# Substitutions in a minibinder against molybdopterin synthase

The target is the catalytic subunit of a bacterial molybdopterin synthase.

Target sequence: MEWVATSRGSYHVDLTHDAIDLGALAAAVTDPSCGAIVLFVGTTREHNEGRRVVHLEYEAYEEMALSEMAKIAQAALERWTIHRIAIAHRLGTVPLGEASVVIAVSAPHRADGFSGARFAIDELKRTVPIWKKEIFEGGEVWIGLQGASPGSS

Starting binder sequence: SVLRVLKKVLKKNWALWDQMSHDQKEGFHDLVLEILQSGLKDEAEIKKIMEDFLARADAEIKAAQ

All structures and outcomes described here are computational predictions, not laboratory measurements.

## 1. L36Q

With L36Q in the starting binder, the initial template, predicted affinity falls sharply. Leu36, in the second helix, rests against target Trp131 and Trp142, whereas glutamine reaches only Trp142. Binder His29, Val32 and Leu33 also lose contacts, suggesting that a polar amide unsettles this hydrophobic cluster.

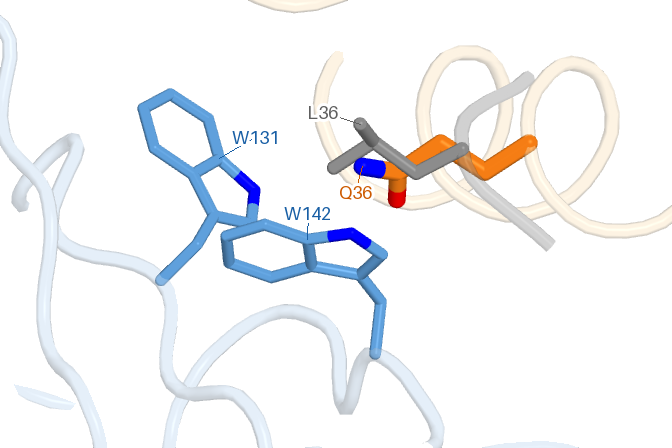
L36Q, with the old side chain in gray, the new one in orange, and target Trp131 and Trp142 in blue. In every panel, a dashed line is a polar contact in that particular model; the text goes by what most predictions agree on, which may be fewer bonds.

## 2. K7P

K7P places proline in the first helix, and the modelled interface deteriorates severely. Lys7 lies against target Tyr61, but the substituted binder cannot be placed reliably. Proline can distort a helix, although no contacts are available to establish the cause here.

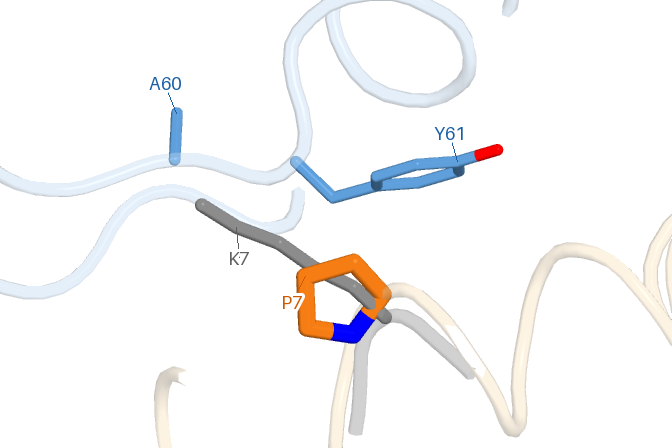
K7P beside target Ala60 and Tyr61.

## 3. K7P and W14R

When K7P is paired with W14R, predicted affinity falls steeply. In the template, Lys7 meets target Tyr61, and Trp14 covers target Tyr61, Glu63, Met64 and Ser67. This design also lacks a dependable pose, and because K7P alone has that effect, the arginine's contribution is unclear.

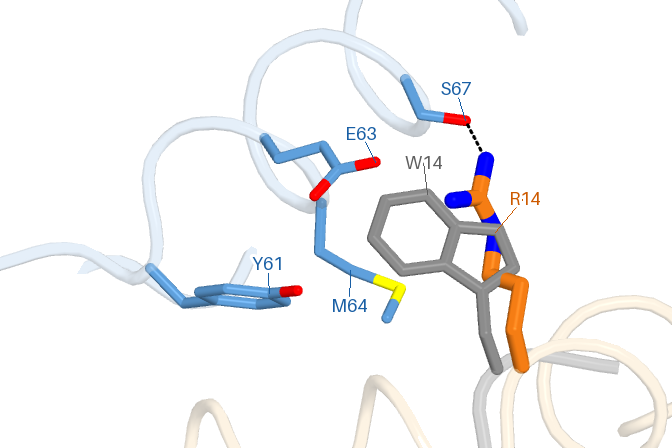
W14R with target Tyr61, Glu63, Met64 and Ser67.

## 4. K7P and H22S

With K7P and H22S together, the modelled interface improves, and this design becomes the template. Pro7 retains the contact with target Tyr61. In the second helix, Ser22 keeps histidine's hydrogen bond to target Glu123 but no longer touches Thr127. Only H22S separates this design from design 2, so serine helps when Pro7 is present, though the contacts do not explain the reversal.

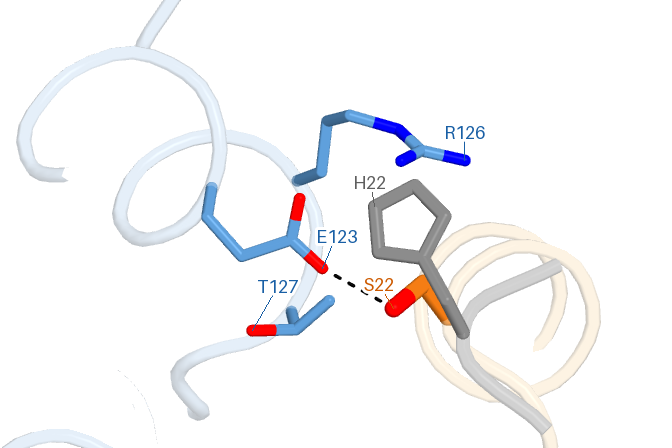
H22S near target Glu123, Arg126 and Thr127.

## 5. S22E

Predicted affinity falls sharply when the new template receives S22E. Glutamate touches target Thr127, but gives up serine's hydrogen bond to target Glu123 and brings a negative charge close to it. Repulsion between the carboxylates is the likely cost.

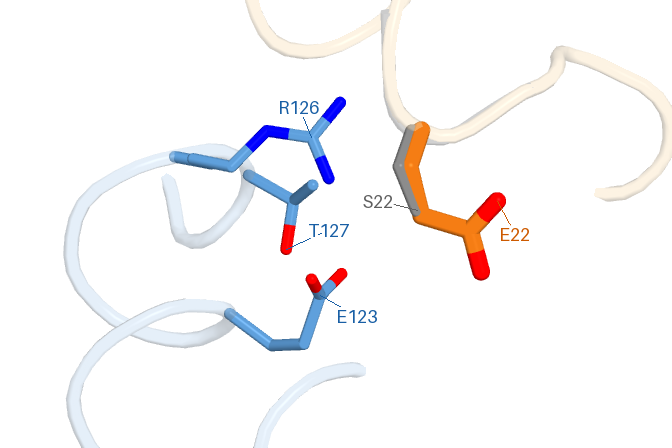
S22E near target Glu123, Arg126 and Thr127.

## 6. L3H and P7M

This design combines L3H and P7M, and its modelled interface deteriorates markedly. Leu3 contacts target Glu59 and Trp142, while the more polar His3 meets Trp131 and Trp142. Met7, like proline, lies against target Tyr61, and binder Leu36 loses target Trp131. The effects of the two substitutions cannot be separated.

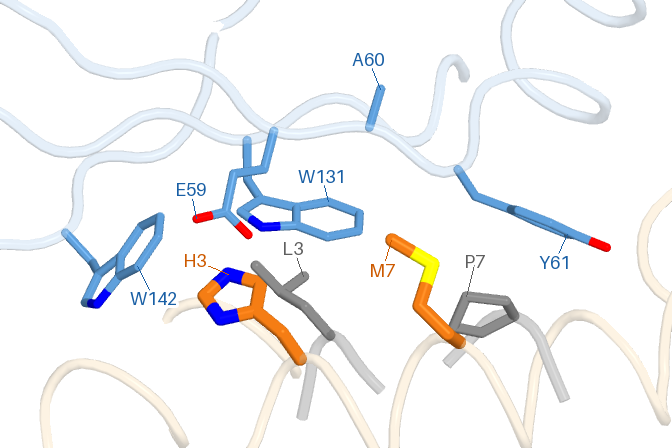
L3H and P7M with target Glu59, Tyr61, Trp131 and Trp142.

## 7. W14G

W14G produces a large fall in predicted affinity. The indole of Trp14 spans target Tyr61, Glu63, Met64 and Ser67, whereas glycine makes no lasting contact. Binder Leu3 also shifts from target Trp142 to Trp131. The lost surface probably dominates, and glycine may additionally loosen the first helix.

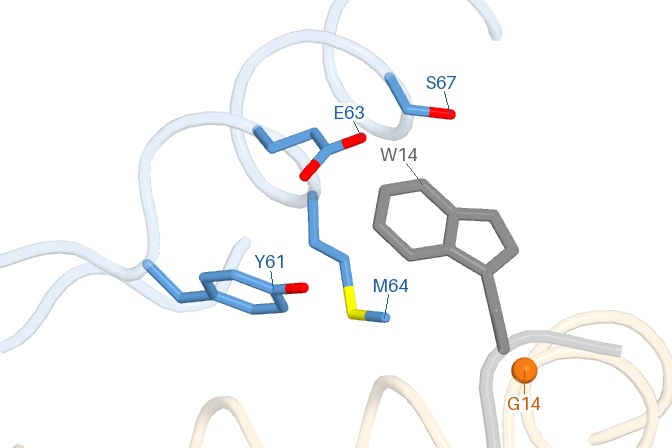
W14G opposite target Tyr61, Glu63, Met64 and Ser67.

## 8. W14L

With W14L, the modelled interface again deteriorates severely. Of the surface that tryptophan covers, leucine only grazes target Met64, and binder His29 loses its hydrogen bonding to target Trp131. Hydrophobicity alone appears insufficient without the reach of the indole.

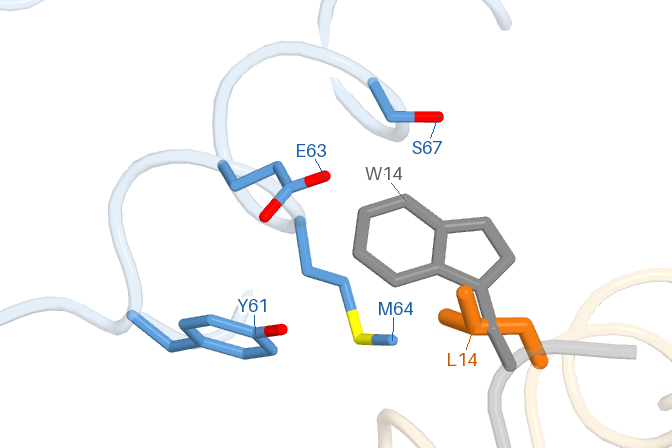
W14L opposite target Tyr61, Glu63, Met64 and Ser67.

## 9. Q37R

Predicted affinity falls with Q37R, late in the second helix. Arginine preserves glutamine's hydrogen bond to the backbone of target Trp142 and also leans against that residue, while binder Leu3 loses its own contact there. The longer side chain may gain its contact at the leucine's expense.

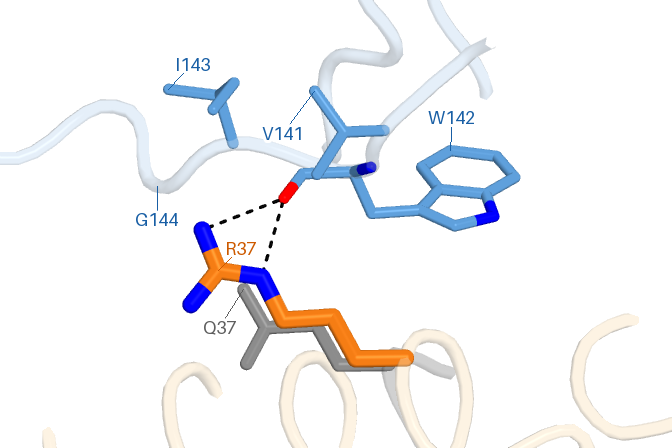
Q37R alongside target Val141, Trp142, Ile143 and Gly144.

## 10. V32M

The V32M design shows a steep fall in predicted affinity. Both valine and methionine touch target Trp131, but binder His29 loses backbone-mediated hydrogen bonds with target Ile130 and Trp131, and binder Trp17 no longer rests against target Glu68. Methionine's extra length may push the helices out of position.

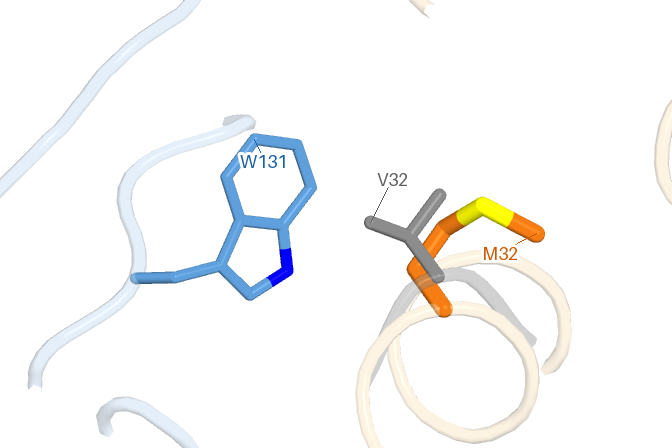
V32M beside target Trp131.

## 11. W14R

When W14R is the only substitution in the template, the modelled interface deteriorates greatly. Arginine touches target Met64 and hydrogen bonds to Ser67, but lacks tryptophan's contacts with Tyr61 and Glu63. Binder Leu36 also loses target Trp131. Together with the glycine and leucine designs, this suggests that position 14 needs a broad, flat ring.

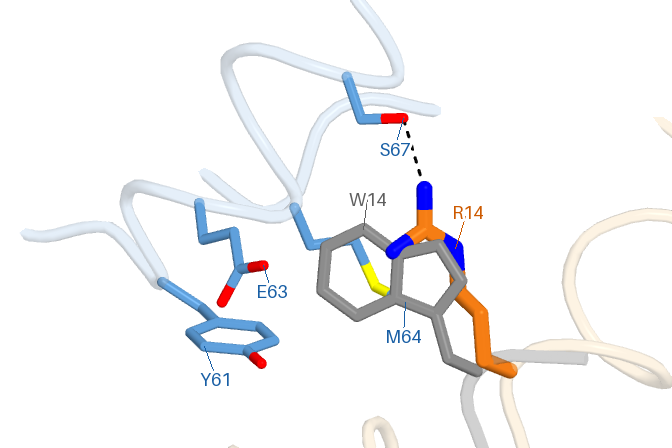
W14R opposite target Tyr61, Glu63, Met64 and Ser67.

## 12. L33N

With L33N, predicted affinity rises, and the substitution joins the template. Leu33 contacts target Trp142, Ile143 and Pro150, whereas Asn33 lies against target Leu145 and hydrogen bonds to its backbone. An amide suits an exposed strand backbone, which may account for the gain.

The first helix also resettles. Binder Leu3 trades target Glu59 and Trp142 for Trp131, binder Leu10 and Lys11 gain target Pro129 and Tyr61 respectively, and binder Trp17 loses its hydrogen bond to target Glu68.

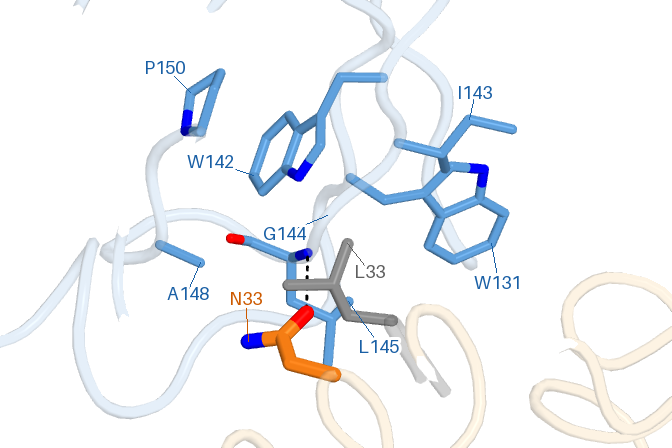
L33N with target Trp142, Ile143, Leu145 and Pro150.

## 13. H29F

The modelled interface improves with H29F, which is also carried forward. In the template, His29 hydrogen bonds to the backbone of target Arg126 and touches Thr127, Val128 and Leu145. Phenylalanine gives up that bond but nestles against all these target residues and Pro129, while binder Glu26 gains a main-chain hydrogen bond with target Arg126. A nonpolar ring seems to fit this largely hydrophobic surface better.

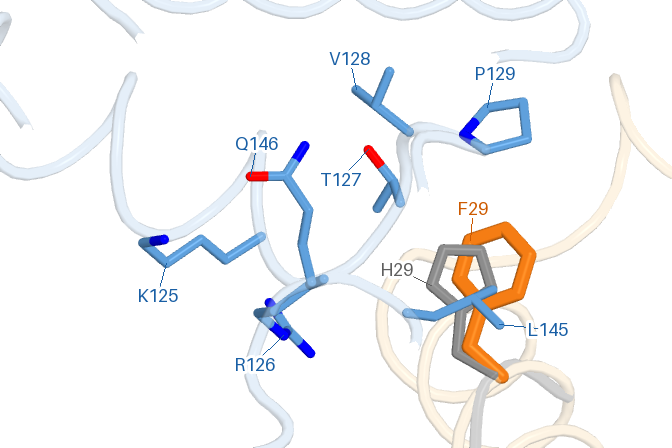
H29F among target Arg126, Thr127, Val128, Pro129 and Leu145.

## 14. L36Q

On this template, L36Q leaves predicted affinity essentially unchanged and is not retained. Leucine and glutamine both contact target Ile143. Unlike in design 1, the replaced leucine does not rest on target Trp131 and Trp142, which may be why a polar residue is now tolerated.

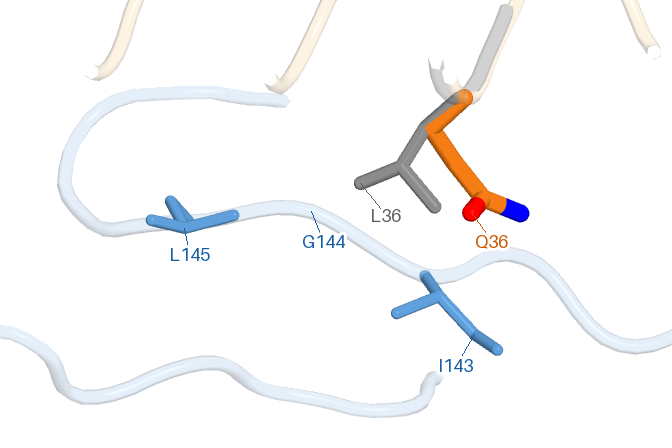
L36Q near target Ile143, Gly144 and Leu145.

## 15. K25R and E26D

With K25R and E26D, predicted affinity falls sharply. Binder Lys25 forms a salt bridge with target Glu68 and touches Thr127, while binder Glu26 forms one with target Arg126. The new design preserves both charges yet has no reliable binding pose. Side-chain length and shape may matter, but neither substitution can be singled out.

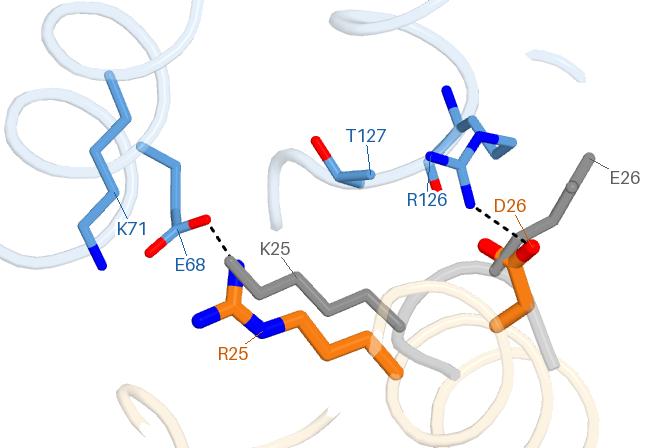
K25R and E26D with target Glu68, Lys71, Arg126 and Thr127.

## 16. V32Y

V32Y makes the modelled interface deteriorate severely. Val32 now sits against target Leu145, whereas tyrosine contacts and hydrogen bonds to target Trp131. Binder Leu3 loses that tryptophan, and binder Pro7 and Lys11 lose target Tyr61. As with methionine, extra bulk here appears to disturb contacts elsewhere.

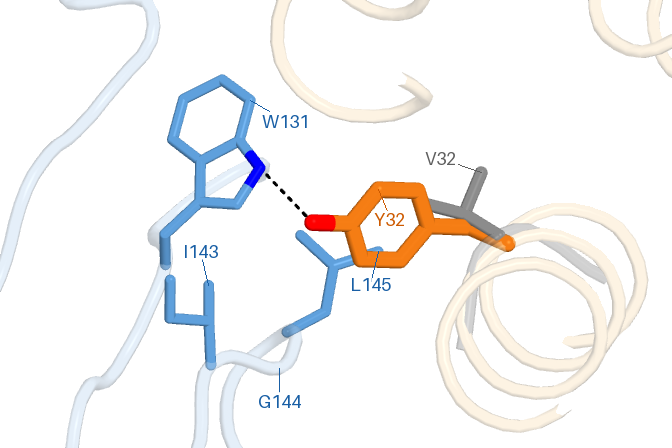
V32Y with target Trp131, Ile143 and Leu145.

## 17. F29L and L36F

Combining F29L with L36F brings a large fall in predicted affinity. Leu29 keeps target Thr127 and Leu145 but loses Arg126, Val128 and Pro129, while Phe36 extends beyond target Ile143 to Gly144 and Leu145. Binder Glu26 loses its main-chain bond to target Arg126, although binder Trp17 regains its hydrogen bond to target Glu68. Poorer filling at position 29 is a plausible cause, but neither substitution is tested alone.

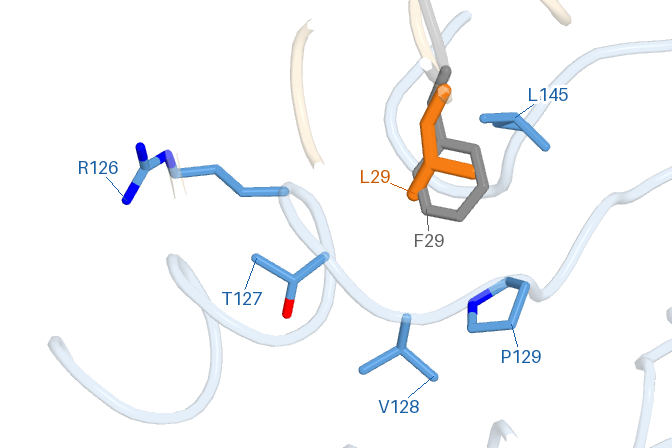
F29L among target Arg126, Thr127, Val128, Pro129 and Leu145.

## 18. L3V

Predicted affinity holds roughly steady with L3V, and the template keeps leucine. Valine maintains the contact with target Trp131 and exchanges Ile143 for Trp142, so either aliphatic side chain seems adequate.

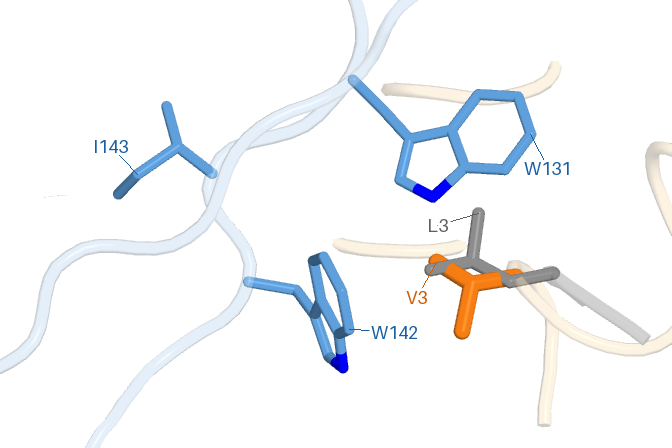
L3V beside target Trp131, Trp142 and Ile143.

## 19. L6W

The modelled interface deteriorates greatly with L6W. Tryptophan retains leucine's contact with target Trp131 and adds Pro129. However, binder Leu3 loses target Trp131, binder Leu10 loses target Tyr61, and binder Glu26 loses its main-chain bond to target Arg126. The larger ring probably crowds its neighbors.

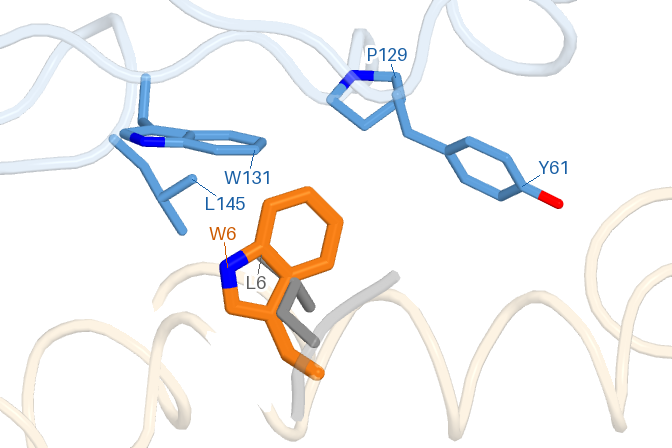
L6W with target Tyr61, Pro129, Trp131 and Leu145.

## The best design and what the predictions favor

Design 13 is the best overall. It carries K7P, H22S, H29F and L33N, and its predicted affinity is far above that of the starting binder, with a confidently modelled interface.

Final binder sequence: SVLRVLPKVLKKNWALWDQMSSDQKEGFFDLVNEILQSGLKDEAEIKKIMEDFLARADAEIKAAQ

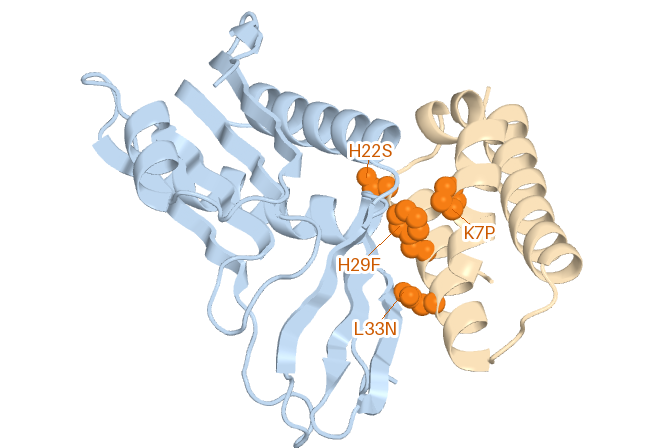
The final complex, with the target in pale blue, the binder in pale orange and the substituted side chains as orange spheres.

The predictions favor a binder with aromatic anchors on both interface helices: tryptophan at position 14, over target Tyr61, Glu63 and Met64, and phenylalanine at 29, against target Arg126 to Pro129 and Leu145. Modest aliphatic side chains suit binder positions 3 and 6, beside target Trp131, and position 32, beside target Leu145.

Among polar contacts, the models favor binder Asn33 bonding to the backbone of target Leu145 and, at least alongside Pro7, binder Ser22 bonding to target Glu123. Pro7 shows no benefit by itself. Binder Lys25 and Glu26 are best kept as salt-bridge partners of target Glu68 and Arg126.

The predictions argue against removing the ring at binder position 14, placing an acid at 22, or adding bulk at 6 or 32. Glutamine at 36 is tolerated only in the later template, where that position lies away from the target tryptophans. A new contact is best judged by what it displaces elsewhere in the modelled interface.